# Mutating a nanobody against a TIGR02450 family Trp-rich protein

A tryptophan on a strand near the C-terminus was the most distinctive residue of the site, its broad indole ring among aliphatic, polar and charged neighbours. It belonged to the target, a TIGR02450 family Trp-rich protein from Betaproteobacteria. The binder was a nanobody (VHH).

Target sequence: MNPLNPKKLLLTKWTAVTPVAKQKHFLVSRVVQPDLPTDPIELVELEAVFSKATQIMPWRDLQDEGVWKQGWV

Starting nanobody: QLQLVESGGGLVQAGGSLRLSCTASGFSRYMGWFRQGPGKEREFVASISSRTGSTYYADSVKGRFTISRDNAKNTLYLQMNSLKSEDTAVYYCAAGIFLYSTDAEWWQYWGKGTRVTVSS

This is the structural model for those sequences.
Amino acid sequence: MNPLNPKKLLLTKWTAVTPVAKQKHFLVSRVVQPDLPTDPIELVELEAVFSKATQIMPWRDLQDEGVWKQGWV
Amino acid sequence: QLQLVESGGGLVQAGGSLRLSCTASGFSRYMGWFRQGPGKEREFVASISSRTGSTYYADSVKGRFTISRDNAKNTLYLQMNSLKSEDTAVYYCAAGIFLYSTDAEWWQYWGKGTRVTVSS
Repeated sequence: MNPLNPKKLLLTKWTAVTPVAKQKHFLVSRVVQPDLPTDPIELVELEAVFSKATQIMPWRDLQDEGVWKQGWV
Repeated sequence: QLQLVESGGGLVQAGGSLRLSCTASGFSRYMGWFRQGPGKEREFVASISSRTGSTYYADSVKGRFTISRDNAKNTLYLQMNSLKSEDTAVYYCAAGIFLYSTDAEWWQYWGKGTRVTVSS
């Protein structure tokens, strides 16, 4: 399990271990701000590099090494 | 390769209930249900996180349908209550990596579907 700091995820690069919608490489395009500033960050937006399509997901999903690898590999 | 097999479809009267099942051959982070009615595009119904149990529903089924999962059996369920004729469709089980995606192209694995017909 890789420790991650959601405040430092913006623009980090990620690879889906199994491509989806023909997309393999993603970057964190946005860290979704909670409604209250004291609430924890829960969500990020990932952008597929080639299509520019975006998906909202819990940032903790990036800790799953069976699904995500750090970097564009 | 993940295999998904749906069951539980059938004919039911409006106002009735039906429970769909989907058995998976392995683990997937997110599972969900889509449906395709006559002459319509395939549409999102519901999704669930296999790890946390968090759910997401299409507005048209909120309060009537409940998605759930038995992780020990690798089985996904859809409890459908207060059925309407508009719910008539082939229901597909899907597996993917994005809980909130309502676009079918972002779902990686698919079953062959089970038909639900809601009669008046």

All structures and changes in binding were predicted by computation, and none was confirmed by measurement. Numbering runs sequentially along each chain and follows no antibody scheme. Each round mutated the best design so far, called the reference, and was compared with it.

At the start, the binder's R29 and Y30, in CDR1, made a salt bridge to target D64 and a hydrogen bond to target D61, respectively. In CDR3, I97 and F98 both lay against target W68, Y100 rested on target I56, and W106 covered a patch around target V20 and F26.

## Round 1: I97->L and W106->F

With I97->L and W106->F in the binder, the complex was predicted to be far less stable. In the reference, I97 had touched target V20, V67 and W68, while W106 had spread over target V20, A21, Q23, F26, A53 and Q55. The variant could not be placed reliably, so there were no new contacts to compare. Both mutations preserved hydrophobicity, which suggested a problem of shape, although the round could not apportion the loss. Neither was kept.

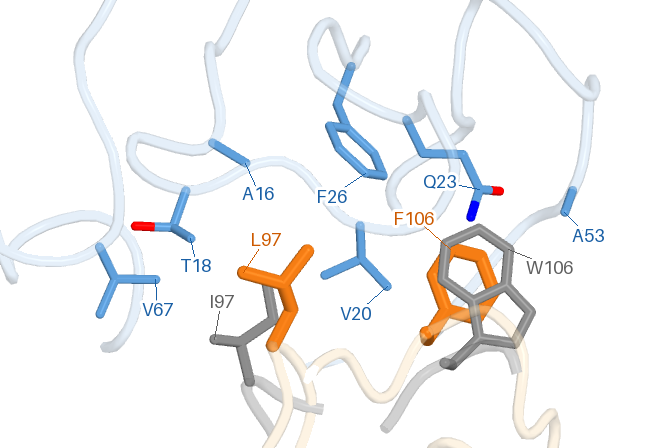
W106->F and I97->L near target V20, Q23, F26, A53 and V67, with old side chains in gray, new ones in orange and target residues in blue. Dashes in these pictures mark polar contacts in a single prediction; the text goes by what most predictions agree on, which may be fewer bonds.

## Round 2: I97->L and Q108->K

Predicted affinity for the I97->L, Q108->K variant went down. L97 kept target V20 and W68, and traded V67 for A16 and F26. Late in CDR3, Q108 had hydrogen-bonded to the backbone of target T18; lysine bonded to that of P19 instead, while lying against T18 and V20. Elsewhere, binder R29 gained target V67 and binder Y100 gained target P58, but binder E105 and W106 left target A21 and V20, respectively. The rearrangement apparently cost more than it returned, and the reference stood.

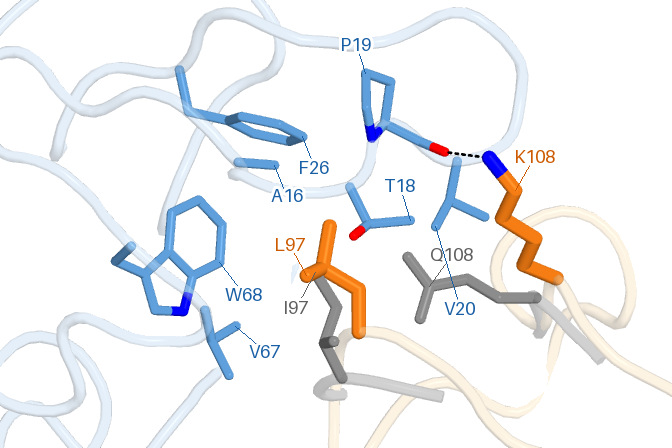
I97->L and Q108->K with target A16, T18, P19, V20, F26, V67 and W68.

## Round 3: I97->L

Modelled binding strength for I97->L alone was lower than for the reference. Where isoleucine had reached target V20, V67 and W68, leucine retained just V67. The two side chains are equal in size but branch at different carbons, so isoleucine's shape probably suited this hydrophobic patch better. I97 stayed.

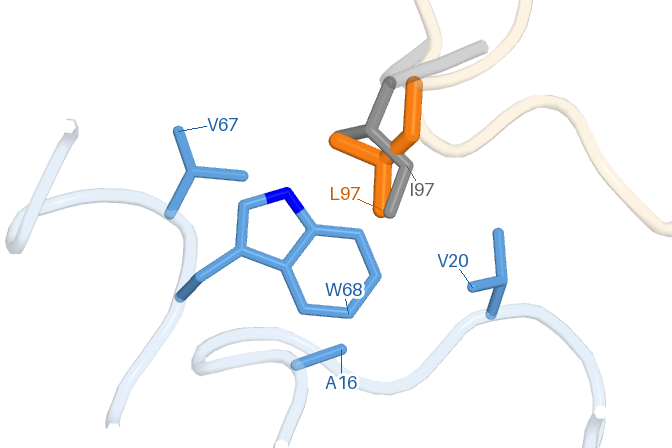
I97->L with target A16, V20, V67 and W68.

## Round 4: S101->F and Y109->W

Once the binder acquired S101->F and Y109->W, the computed complex was much less stable. Both CDR3 positions had been marginal, with S101 grazing target Q55 and Y109 grazing target T18. No dependable binding pose emerged for the variant. The larger rings may have crowded the interface or changed the loop's conformation, but the contacts did not settle the cause. The pair was dropped.

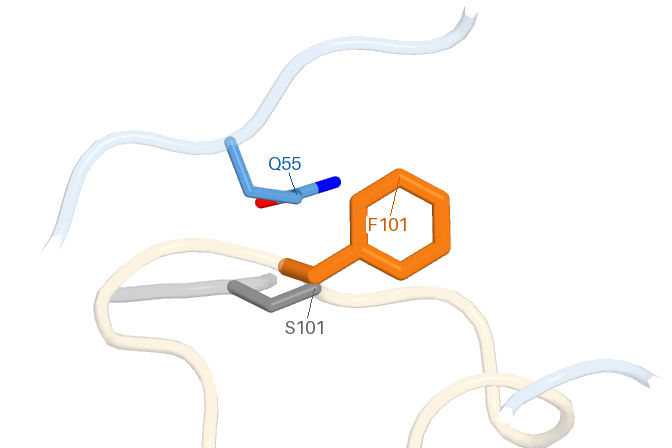
S101->F beside target Q55.

## Round 5: W106->L

Predicted affinity for the W106->L variant fell sharply. The tryptophan had spanned the target surface from V20 and A21 across to A53 and Q55, and with leucine the nanobody found no convincing placement. The starting pose seemed to depend on that wide ring, whose area leucine could not cover. The starting design remained the reference.

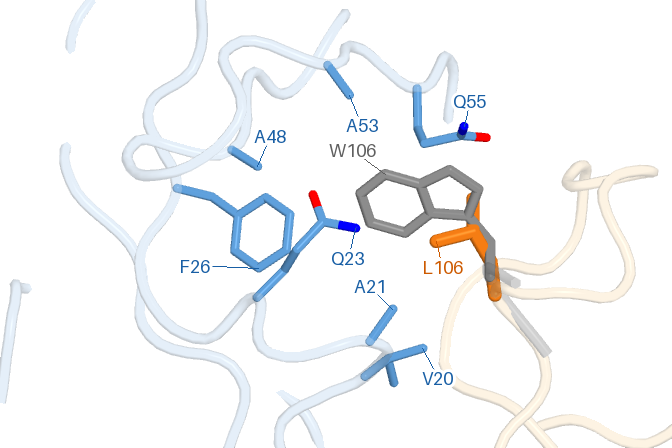
W106->L with target V20, A21, Q23, F26, A53 and Q55.

## Round 6: R51->Y and E105->L

Computed binding strength for the R51->Y, E105->L variant was about level with the reference. In CDR2, R51 had lacked a lasting partner, and tyrosine merely brushed target D64. In CDR3, leucine rested on target A21 just as glutamate had, suggesting that this contact did not need a charge. A new hydrogen bond from binder S101 to target Q55 brought no evident net benefit, and the mutations were not carried forward.

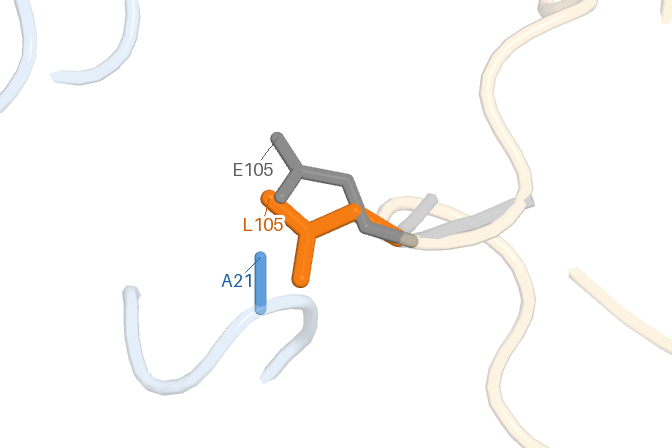
E105->L beside target A21.

## Round 7: T52->S and T102->K

With T52->S and T102->K, the complex was predicted to be more stable. T52, in CDR2, had made no persistent contact, whereas serine hydrogen-bonded to D61 in a target helix. Position 102, in CDR3, had no regular partner before or after.

The pose also shifted. Binder S49 gained a hydrogen bond to target D61, binder Y30 met target P58, and binder R29 moved its packing from target D64 to V67. Binder I97 came away from target V67 and W68. Removing threonine's methyl group may have let the hydroxyl approach the aspartate, but neither mutation was tested alone. The double mutant became the reference.

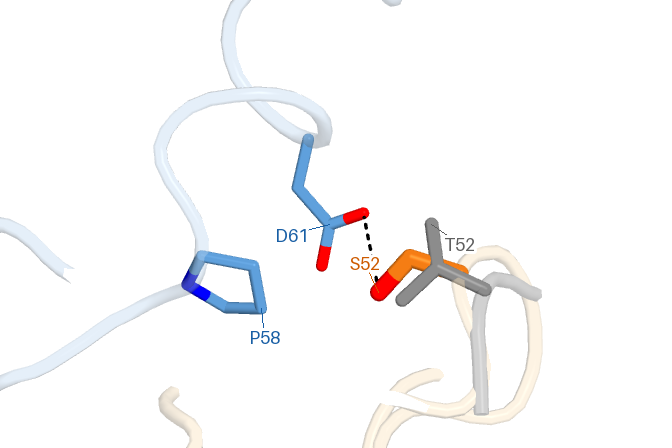
T52->S with target P58 and D61, the old binder laid onto the new pose.

## Round 8: D103->V

Predicted affinity for the D103->V variant stayed about the same. Aspartate and valine alike only skimmed target A53, so this CDR3 position was probably too peripheral for the change from charged to hydrophobic to matter. The hydrogen bond between binder S101 and target Q55 appeared again, once more without a clear gain. D103 was retained.

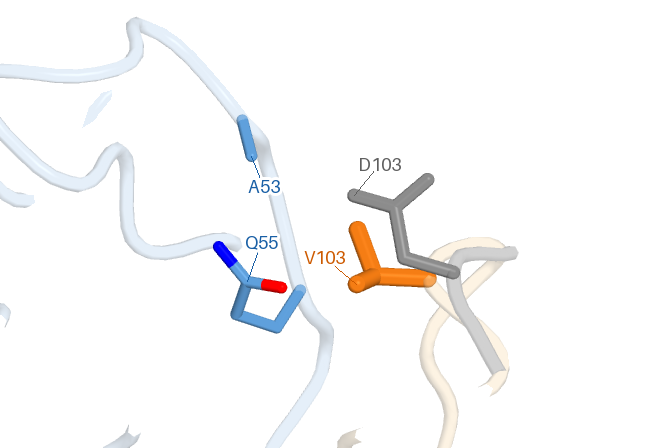
D103->V with target A53 and Q55.

## Round 9: Y56->R and F98->W

Modelled binding strength for the Y56->R, F98->W variant was far lower than for the reference. Y56, at the end of CDR2, had lain on target L43 and I56, and F98 had sat among target F26, Q55, M57 and W68. The variant yielded no trustworthy pose. Arginine would bring charge to an aliphatic surface, and tryptophan might overfill the space that held phenylalanine. Either could have explained the loss, and both were discarded.

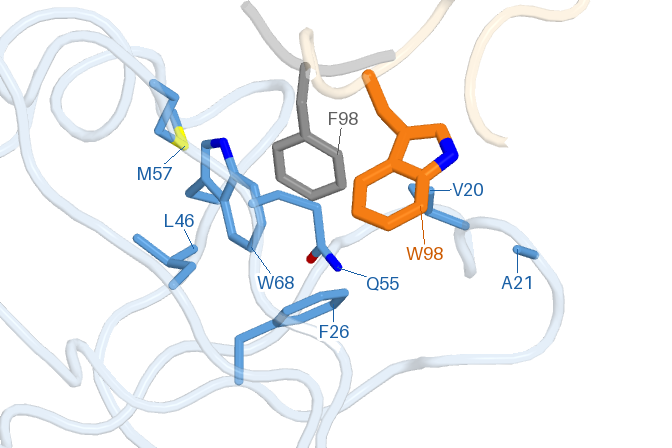
F98->W with target F26, Q55, M57 and W68, the variant laid onto the earlier design's pose.

## Round 10: W106->L

When the current reference acquired W106->L, the complex was predicted to be more stable. Tryptophan had contacted target V20, A21, Q23, F26 and Q55, and leucine kept only Q55, so the contacts did not explain the gain.

The same mutation had been very damaging in round 5, before S52 and K102 were present. Plausibly, the shifted pose and its added bonds to target D61 had relieved the binder of its dependence on the large ring. L106 was carried forward.

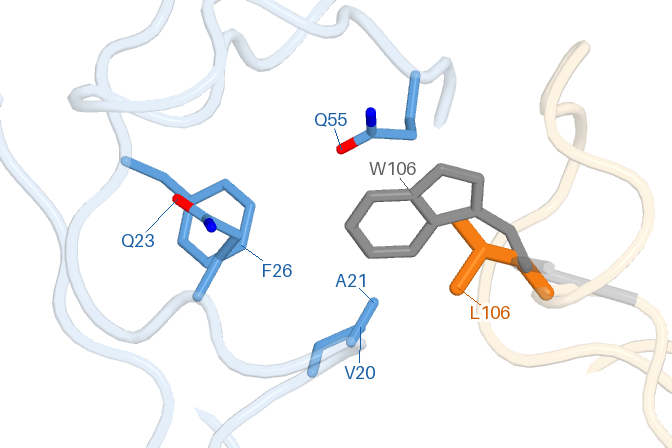
W106->L with target V20, A21, Q23, F26 and Q55.

## Round 11: R51->K and L99->F

Predicted affinity for the R51->K, L99->F variant dropped steeply. By now binder R51 lay against target D61 and D64, with a salt bridge to the latter; lysine preserved the bridge but lost the packing. In CDR3, L99 had nestled against target L43, I56 and P58, its backbone hydrogen-bonded to that of I56.

Phenylalanine added target M57, but the backbone bond to I56 gave way to one with Q55. Binder F98 lost target M57 and W68, and binder Y30 lost target P58, although binder R29 gained a salt bridge to target D64. The bulkier ring seemed to have displaced its neighbour and disturbed the pairing with the target strand. Neither mutation was kept.

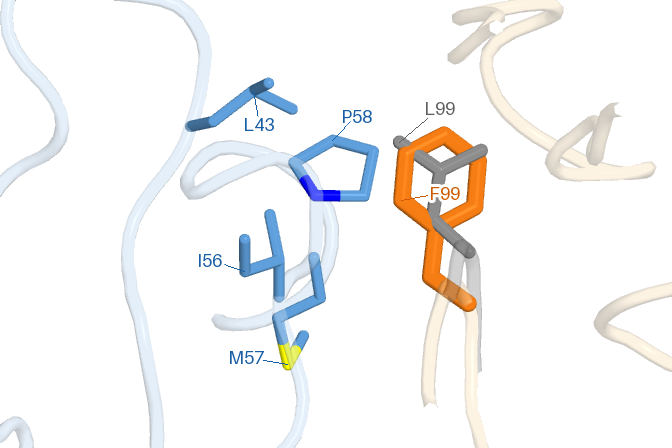
L99->F with target L43, I56, M57 and P58.

## Round 12: S52->W and S101->T

Computed binding strength for the S52->W, S101->T variant was higher than for the reference. W52 still hydrogen-bonded to target D61 and also leaned on target P58 and R60. S101 had been in contact with target Q55, whereas threonine only grazed target T54 and Q55. Binder R29 exchanged packing on target V67 for a salt bridge to D64, while target D61 lost its packing with binder Y30 and its bond to binder S49.

Tryptophan offers a hydrogen-bond donor and a broad face for proline and arginine to lie against. That made it the likelier source of the gain, though its effect was not isolated. Both mutations entered the reference.

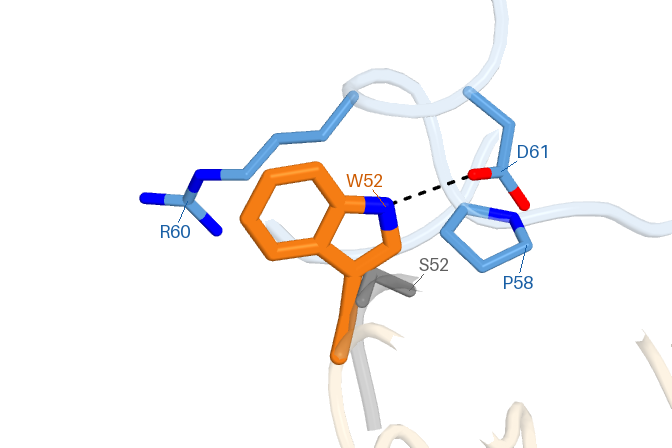
S52->W with target P58, R60 and D61.

## Round 13: Y30->H

With Y30->H in the binder, the modelled complex was less stable. Histidine reproduced tyrosine's contact with target P58 and its hydrogen bond to target D61, so the local contacts offered no explanation. Farther away, binder F98 swapped target V20 for F26 and binder L99 lost its packing on target I56, while binder R29 and T101 picked up target V67 and Q55, respectively. The smaller ring may have altered how the whole interface seated. Y30 stayed.

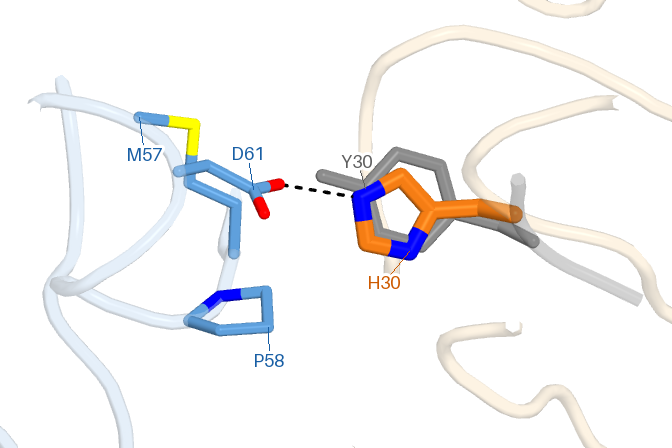
Y30->H with target M57, P58 and D61.

## Round 14: L99->F

Predicted affinity for L99->F alone went far down. Phenylalanine again reached target M57 and lost the backbone hydrogen bond to target I56. Binder F98 again let go of target M57 and W68, and binder L106 left target V20, its partner in this reference. Renewed packing of binder Y30 on target D61 did not compensate. L99->F was thus sufficient for a large loss without R51->K, probably because the ring competed with F98 for space. It was rejected.

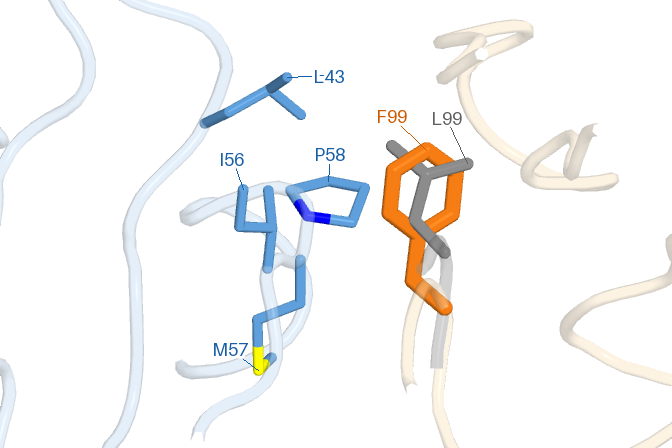
L99->F among target L43, I56, M57 and P58.

## Round 15: W52->S and L106->W

Modelled binding strength for the W52->S, L106->W variant was much lower than for the reference. Serine gave up the packing on target P58 and R60 and the hydrogen bond to D61, keeping only faint contact with P58 and D61. W106 extended beyond target V20 to A21, Q23 and Q55. Binder R29, S49 and R51 regained contacts, but binder L99 lost its packing on target I56.

Wider coverage at position 106 did not rescue the design. This agreed with rounds 10 and 12, though the two reversions could not be weighed separately. The reference was unchanged.

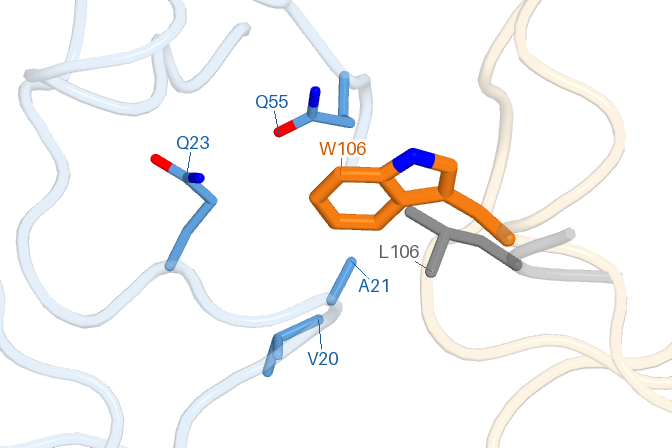
L106->W with target V20, A21, Q23 and Q55.

## Round 16: W52->S and Y100->I

After the binder acquired W52->S and Y100->I, the complex was predicted to be far less stable. W52 had engaged target P58, R60 and D61, and Y100 had held target I56 through both packing and a hydrogen bond between backbones. The variant's placement was too uncertain to interpret. Isoleucine may have disturbed the strand pairing, but the loss of W52 could also have been responsible. Neither mutation was adopted.

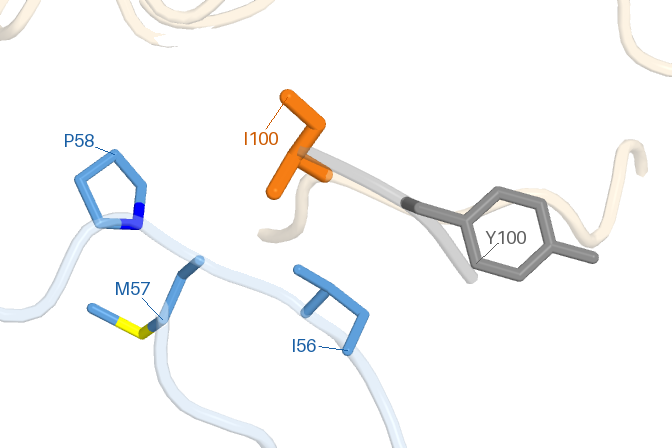
Y100->I with target I56, M57 and P58, the variant laid onto the earlier design's pose.

## The design with T52->W, S101->T, T102->K and W106->L

The best design overall came from round 12. It was predicted to bind far better than the starting nanobody, and its interface was modelled with confidence.

Final nanobody: QLQLVESGGGLVQAGGSLRLSCTASGFSRYMGWFRQGPGKEREFVASISSRWGSTYYADSVKGRFTISRDNAKNTLYLQMNSLKSEDTAVYYCAAGIFLYTKDAELWQYWGKGTRVTVSS

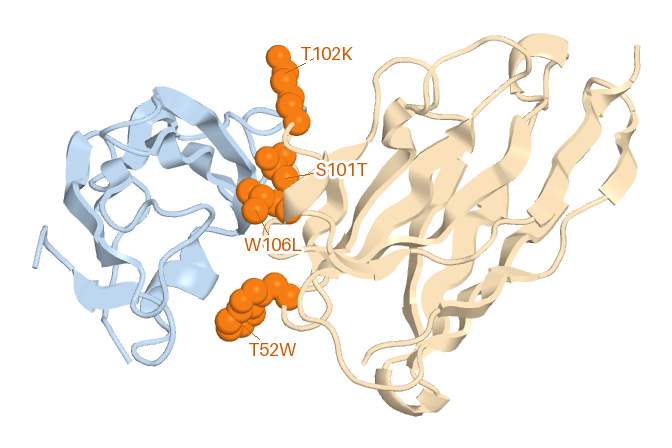
The whole final complex, with the target in pale blue, the binder in pale orange and the side chains that differ from the start as orange spheres.

## What this target wants from a binder

The predictions favored a CDR3 paired with the target strand at I56, through the backbones of binder L99 and Y100. Leucine suited position 99, apparently leaving room for binder F98 to reach target V20, Q55, M57 and W68. Aliphatic side chains at binder I97 and L106 covered target V20, and tyrosines at binder 56 and 100 lay on target I56.

Around target P58 and D61, the predictions favored large aromatics able to donate a hydrogen bond, namely binder Y30 and W52. Other acidic target residues had polar partners, with binder R29 bridging to target D64 and binder S54 bonding to target E42.

The changes to avoid, on these predictions, were phenylalanine at binder 99, histidine at 30 and, at least in the starting pose, leucine at 97. Larger rings at 98, 101 and 109, arginine at 56 and isoleucine at 100 were suspect, but had been tried only in pairs. Hydrophobic replacements at the peripheral positions 103 and 105 brought no evident gain. Position 106 depended on its setting: tryptophan was favored in the starting pose and leucine after the shift, so a mutation rejected in one pose can be worth retesting in another.